Nanobody mutations against a Cro/Cl family transcriptional regulator

The target was a Cro/Cl family transcriptional regulator from Betaproteobacteria, possibly a single domain of it.

Target sequence: MQLKEYCAHERGRQRAIAEKIGIAYAYMNQIVTGHRPIPIEYCASIELATDGEVTRQEMRPDDWHKIWPELAG

Starting nanobody (VHH), numbered sequentially along the chain: QVQLQESGGGLVQAGGSLRLSCAASGRTSNIAVMGWYRQAPGKERELVATIYLLGLTNYADSVRGRFTIARDNAKNTVYLQMNSLNPEDTAVYYCNALQQDDETGAIDKYWGQGTQVTVSS

Co-folded model of the target and the binder:
């Protein structure tokens, strides 16, 4: 699932992710709305905070295997 | 825009240890991942270890428990401590860095020229 889609399904999801990964709500909002790219160092933490509903591969569909070769199996 | 310089390779007897270093220079902002790959003669380059800006690490199964990756973010330098070396670890070791553009999010990948590690029996 896309991060923006996940956060839109229920009020409070965006704030919960920001709190779990330790970033400011305003910064998280910039990421979710697409005003700022998702920093790759947070992708694994976002995946965990969403219980796997938003994966690293879905956050970087075009180049995840270049970033996380360990996920290619 | 980023140059990577490896050091610390050499010849060592089996069971021994080496510590590799790699320093990044140039336009070094937002180096999100640093790591090491290796290539033995006649083989493809393979991932050895990576370390993220925030400290998350990943290791190939063949080196887990024997190798330790660390980085000094202030110096943009990554280290690979290699213990309990065996002849199968003989390879050219390449430093690698992933830099993320702050505006576009695009990833640029950089490589060092490599340093030879030779483990004799």

All structures and effects on binding reported here were computed, and none was measured in an experiment.

Mutant 1. L98R and Q100P, made together in CDR3, were predicted to bind far worse than the starting design. Binder Leu98 had rested against target Ile67, while binder Gln100 had lain against target Pro39 and hydrogen-bonded to the backbone of Ile38 and Ile40. The mutant could not be placed reliably on the target. Arginine brings charge to a hydrophobic contact and proline cannot make glutamine's hydrogen bonds, so either could have been responsible.

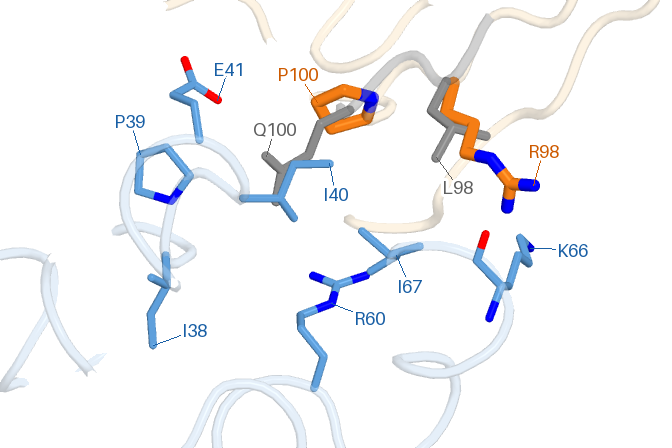
L98R and Q100P laid onto the earlier design's pose near target Ile38, Pro39, Ile40 and Ile67, with old side chains gray, new ones orange and target residues blue. Throughout, dashed lines are the polar contacts of just the one model drawn; the text goes by what most predictions agree on, which may be fewer bonds.

Mutant 2. L98V alone came out behind the starting design in the prediction, and its binding mode was uncertain. Valine is hydrophobic but shorter than leucine and branched closer to the backbone, so it may have failed to reach target Ile67.

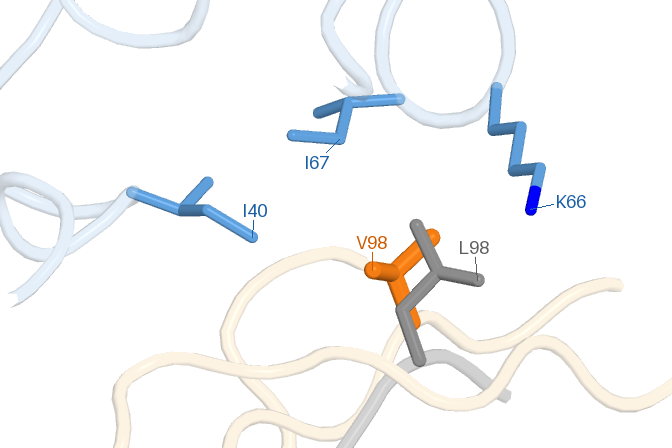
L98V with target Ile40, Lys66 and Ile67.

Mutant 3. In CDR1, A32W was predicted to be highly damaging. The methyl group of binder Ala32 had sat against target Ile40, and with tryptophan no dependable complex emerged. There was probably too little room for an indole ring.

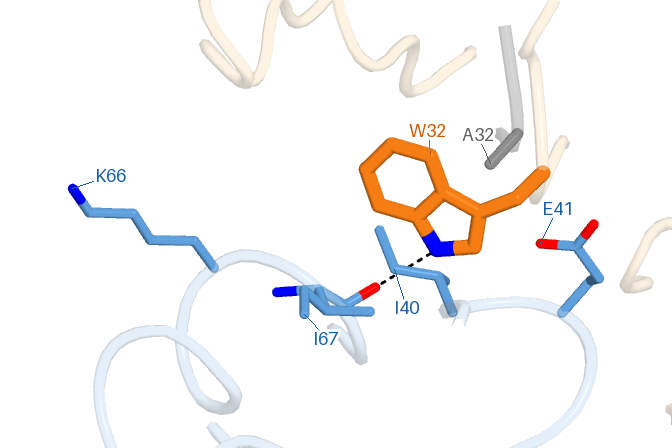
A32W with target Ile40, Glu41, Lys66 and Ile67.

Mutant 4. D102E, in CDR3, was predicted to be tolerated, with essentially no change in binding. Aspartate and glutamate both only grazed target Pro37. Lengthening a peripheral side chain while keeping its charge apparently mattered little, and the starting design was retained.

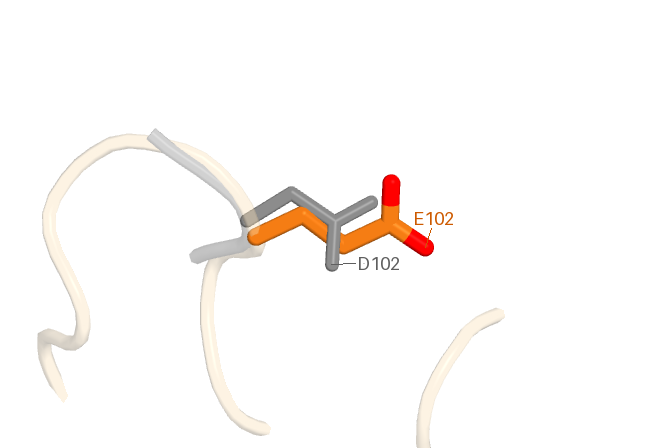
D102E, with no target residue close enough to be drawn.

Mutant 5. With I107E in CDR3, the nanobody was predicted to bind far worse. Binder Ile107 had nestled against target Ile40, Lys66 and Ile67, with its backbone hydrogen-bonded to Lys66. The mutant had no well-defined placement. A carboxylate is costly to bury against isoleucines, and the nearby lysine apparently did not compensate.

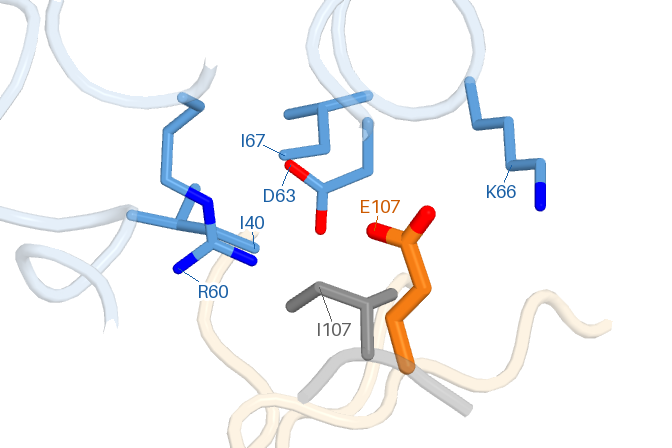
I107E with target Ile40, Asp63, Lys66 and Ile67.

Mutant 6. The CDR3 mutation T104S came out about level with the starting design in the prediction and was not kept. Both residues made only glancing contact with target Pro37, suggesting that threonine's methyl group contributed little.

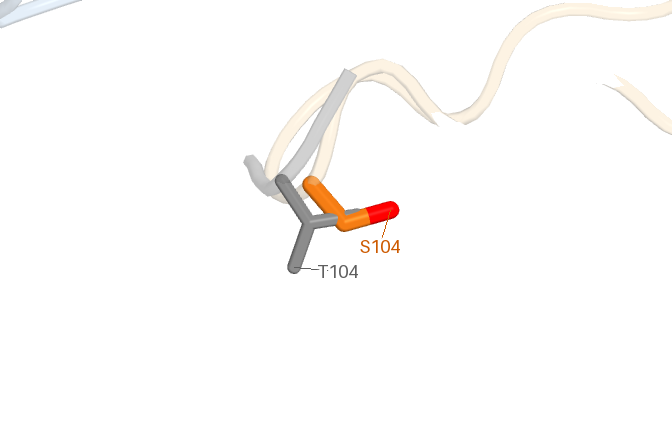
T104S, with no target residue close enough to be drawn.

Mutant 7. I107F fell far behind in the prediction, and the complex could not be modelled with confidence. Phenylalanine preserved the hydrophobic character of binder position 107, but its broad, rigid ring may not have fitted where isoleucine had met target Ile40, Lys66 and Ile67.

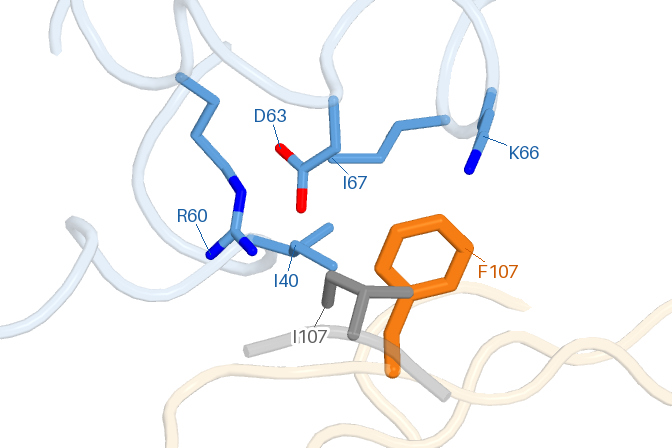
I107F with target Ile40, Lys66 and Ile67.

Mutant 8. I107L was predicted to bind worse than the starting design, by a smaller margin than the glutamate or phenylalanine mutants. Its position on the target was also uncertain. Leucine differs from isoleucine only in its branching, which suggested that the surface formed by target Ile40, Lys66 and Ile67 selected for shape as well as hydrophobicity.

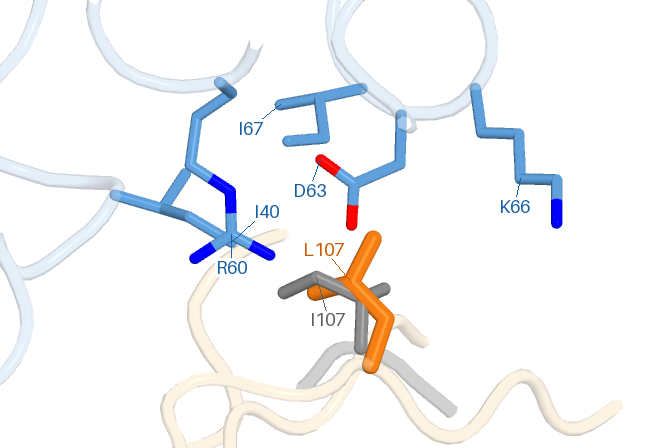
I107L with target Ile40, Lys66 and Ile67.

Mutant 9. E103D, in CDR3, left predicted binding about the same. Binder residue 103 merely brushed target Pro37 before and after, so shortening it removed no substantial contact. The starting design remained the best design so far.

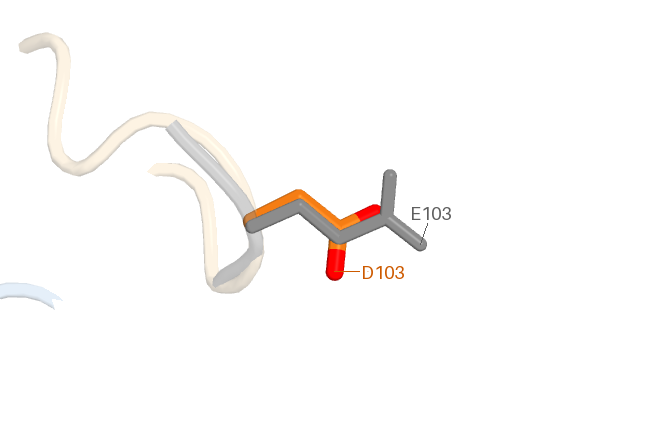
E103D, with no target residue close enough to be drawn.

Mutant 10. Q100E was predicted to be advantageous and became the best design so far. Binder Gln100 had hydrogen-bonded to the backbone of target Ile38 and Ile40 and touched Pro39. Glu100 kept the bond to Ile40, leaned against that residue and formed salt bridges with target Arg36 and Arg60. Placing a negative charge by these arginines, with almost no change in size, probably explained the gain. Elsewhere in the loop, the backbone of binder Asp102 gained a hydrogen bond to target Arg36. Binder Ile107 picked up target Asp63 and still touched Lys66, but lost its backbone bond to Lys66 and its contacts with Ile40 and Ile67.

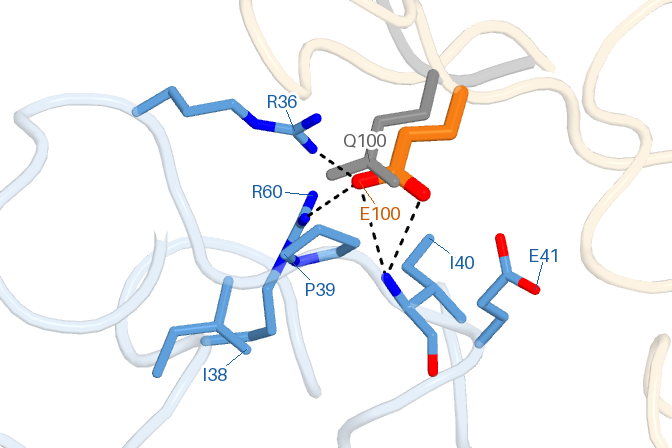
Q100E with target Arg36, Ile38, Pro39, Ile40 and Arg60.

Mutant 11. Adding L98W and D102E to the Q100E design was predicted to be highly damaging. Binder Trp98 reached target Ile40 and Trp68 as well as Ile67, but Glu102 lacked the backbone bond that Asp102 had made to target Arg36. Binder Glu100 also lost its salt bridge to Arg36, and binder Ile107 exchanged target Asp63 and Lys66 for Ile40. New contacts from binder Tyr52 to target Glu41 and binder Leu56 to target Ala44 did not offset this. The bulky tryptophan may have displaced CDR3, although D102E had been neutral only before Q100E and could not be excluded as a cause.

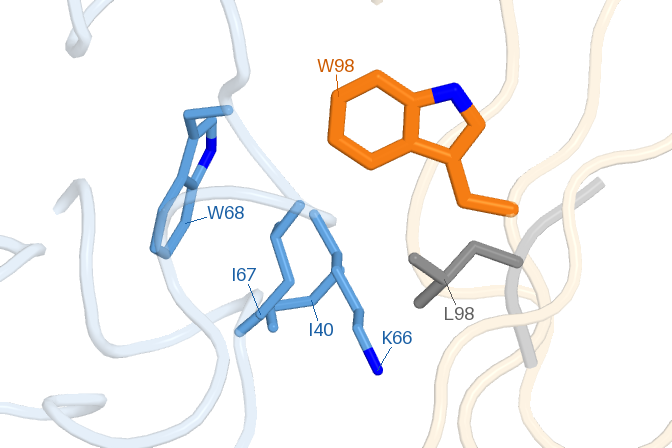
L98W with target Ile40, Lys66, Ile67 and Trp68.

Mutant 12. L98R, now made alone in the Q100E design, came out far behind in the prediction. Leucine's contact with target Ile67 gave way to an unresolved binding mode. Arginine was thus harmful without the proline of mutant 1, plausibly because it put a long, positive side chain beside target Ile67 and Lys66.

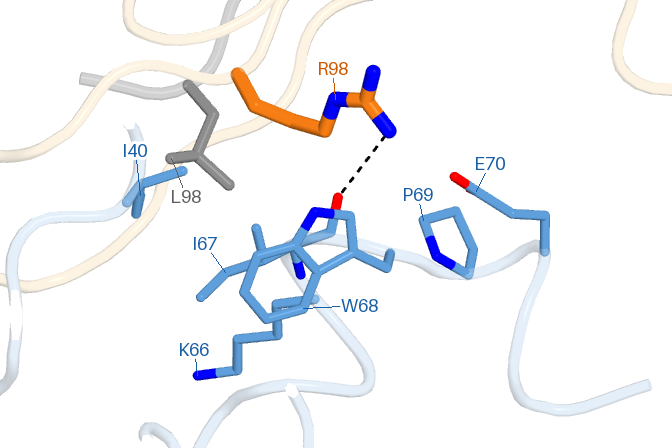
L98R with target Ile40, Lys66, Ile67 and Trp68.

Mutant 13. The CDR3 mutant D101I was predicted to bind far worse than the best design so far. Binder Asp101 had only skimmed target Arg36, and Ile101 made no consistent contact. However, binder Glu100 and Asp102 both lost their bonds to Arg36, and binder Ile107 left target Asp63. Binder Ala32, Leu56 and Leu98 gained contacts with target Glu41, Ala44 and Ile40, respectively. The aspartate may have acted indirectly, by supporting the loop's shape or adding negative charge near the arginine.

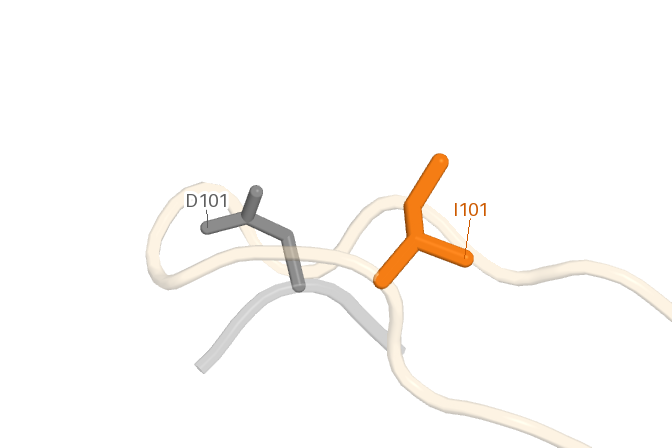
D101I, with no target residue close enough to be drawn.

Mutant 14. Y52D, in CDR2, came out ahead in the prediction and joined Q100E in the best design so far. In the Q100E design, binder Tyr52 had lain against target Trp68 and hydrogen-bonded to Glu70. Asp52 made no persistent contact with the target, so the contacts did not explain the improvement.

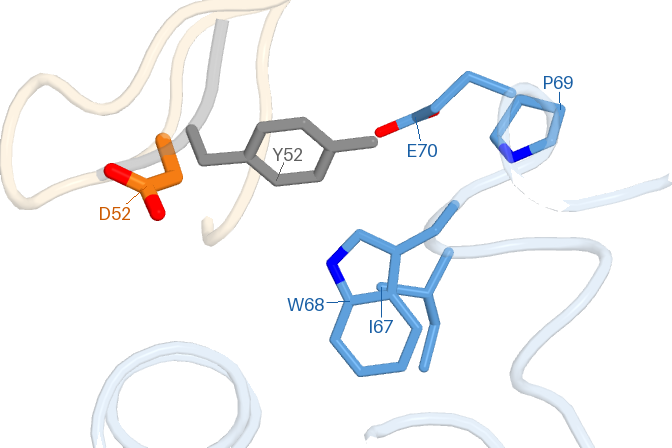
Y52D with target Ile67, Trp68, Pro69 and Glu70.

Mutant 15. L56Y in CDR2, combined with T104I in CDR3, was predicted to be highly damaging. Binder Leu56 had scarcely reached target Ala44, whereas Tyr56 lay against target Ala44 and Arg56, and binder Leu54 gained target Glu41 and Tyr42. Binder Ile104 still grazed target Pro37 but no longer Arg36. Binder Glu100 and Asp102 again lost their bonds to Arg36, a loss that seemed to outweigh the added CDR2 contact. Neither mutation was tested separately.

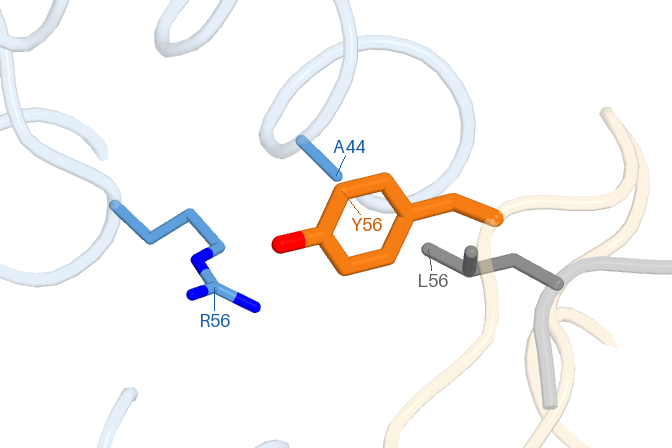
L56Y with target Ala44 and Arg56.

Mutant 16. The CDR3 pair G105N and I107E was predicted to bind far worse, and no trustworthy complex was obtained. The backbone of binder Gly105 had hydrogen-bonded to target Arg60, and binder Ile107 had rested on target Asp63 and Lys66. Glu107, already damaging alone in the starting design, may have been repelled by Asp63. Asparagine might have strained a backbone suited to glycine, but its own effect was unknown.

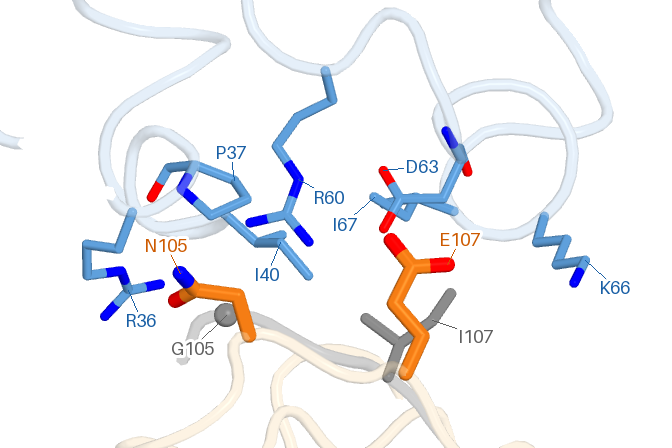
G105N and I107E laid onto the earlier design's pose near target Arg60, Asp63 and Lys66.

Mutant 17. V33T, in CDR1, came out far behind in the prediction, with no reliable placement on the target. Binder Val33 had made only marginal contact with target Ile67, too little to explain so large an effect. Threonine has nearly the same shape, so its hydroxyl may have been unwelcome in hydrophobic surroundings.

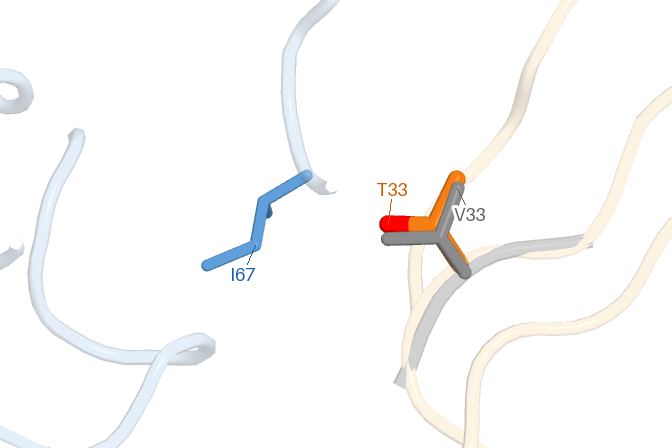
V33T laid onto the earlier design's pose near target Ile67.

Mutant 18. D52F in CDR2 and K109E in CDR3 were together predicted to bind better, and both entered the best design so far. Where binder Asp52 had made no lasting contact, Phe52 settled against target Ile40, Ile67 and Trp68, a hydrophobic patch suited to an aromatic ring. Binder Lys109 had hydrogen-bonded to the backbone of target Lys66. Glu109 instead lay along that lysine and formed a salt bridge with it, replacing like charges with opposite ones. Binder framework residue Leu47 also gained contact with target Pro69 and Glu70, and binder Asn58 hydrogen-bonded to Glu70. Both mutations were chemically plausible contributors, but their effects were not separated.

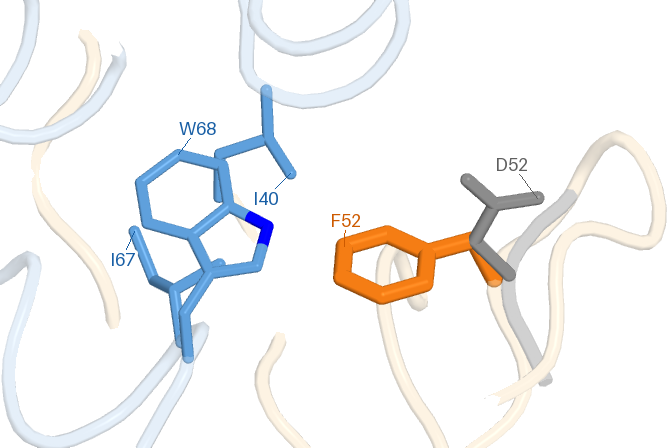
D52F with target Ile40, Ile67 and Trp68.

Mutant 19. F52A with T104L was predicted to be highly damaging. Binder Ala52 kept none of the ring's contacts with target Ile40, Ile67 and Trp68, while binder Leu104, like threonine, only brushed target Arg36 and Pro37. Binder Thr50 gained contact with target Pro69. Losing the ring was a plausible cause, but Asp52 had fared well without those contacts, and both mutants with a larger hydrophobic residue at 104 had fared badly. The effect could not be assigned to either mutation.

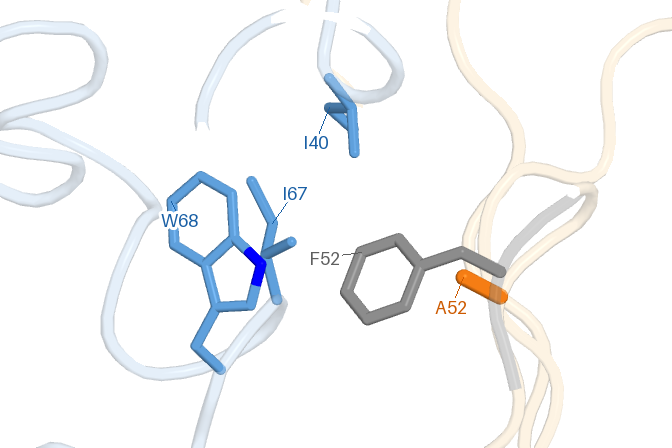
F52A with target Ile40, Ile67 and Trp68.

The best design overall was mutant 18, which differed from the start by Y52F, Q100E and K109E. It was predicted to bind far better than the starting nanobody, with a confidently modelled interface.

Final sequence: QVQLQESGGGLVQAGGSLRLSCAASGRTSNIAVMGWYRQAPGKERELVATIFLLGLTNYADSVRGRFTIARDNAKNTVYLQMNSLNPEDTAVYYCNALQEDDETGAIDEYWGQGTQVTVSS

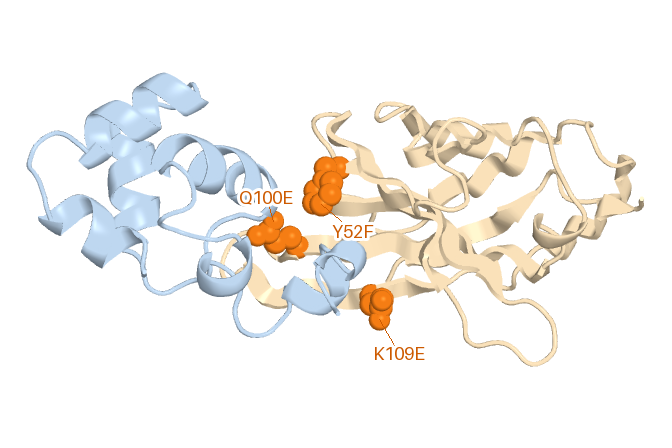
The final complex, with the target pale blue, the binder pale orange and the side chains that differ from the start shown as orange spheres.

Overall, the predictions favored a binder that covered the target's hydrophobic Ile40, Ile67 and Trp68 and offered acidic side chains to the basic residues nearby. The clearest gain was binder Glu100, paired with target Arg36 and Arg60 and accompanied by backbone hydrogen bonds from binder Asp102 and Gly105. Binder Phe52 on the hydrophobic patch and Glu109 beside target Lys66 were favored as a pair. Binder Leu47 and Asn58 extended the interface to target Pro69 and Glu70, and Leu54 met target Glu41, though these binder positions were never varied.

The predictions also favored keeping a small residue at binder position 32, valine at 33, leucine at 98, aspartate at 101 and isoleucine at 107. Conservative changes at 102 to 104 were neutral in the starting design. The changes to avoid were bulk at 32, charge or altered shape at 98 and 107, polarity at 33, and added contact that came at the expense of the bonds to target Arg36.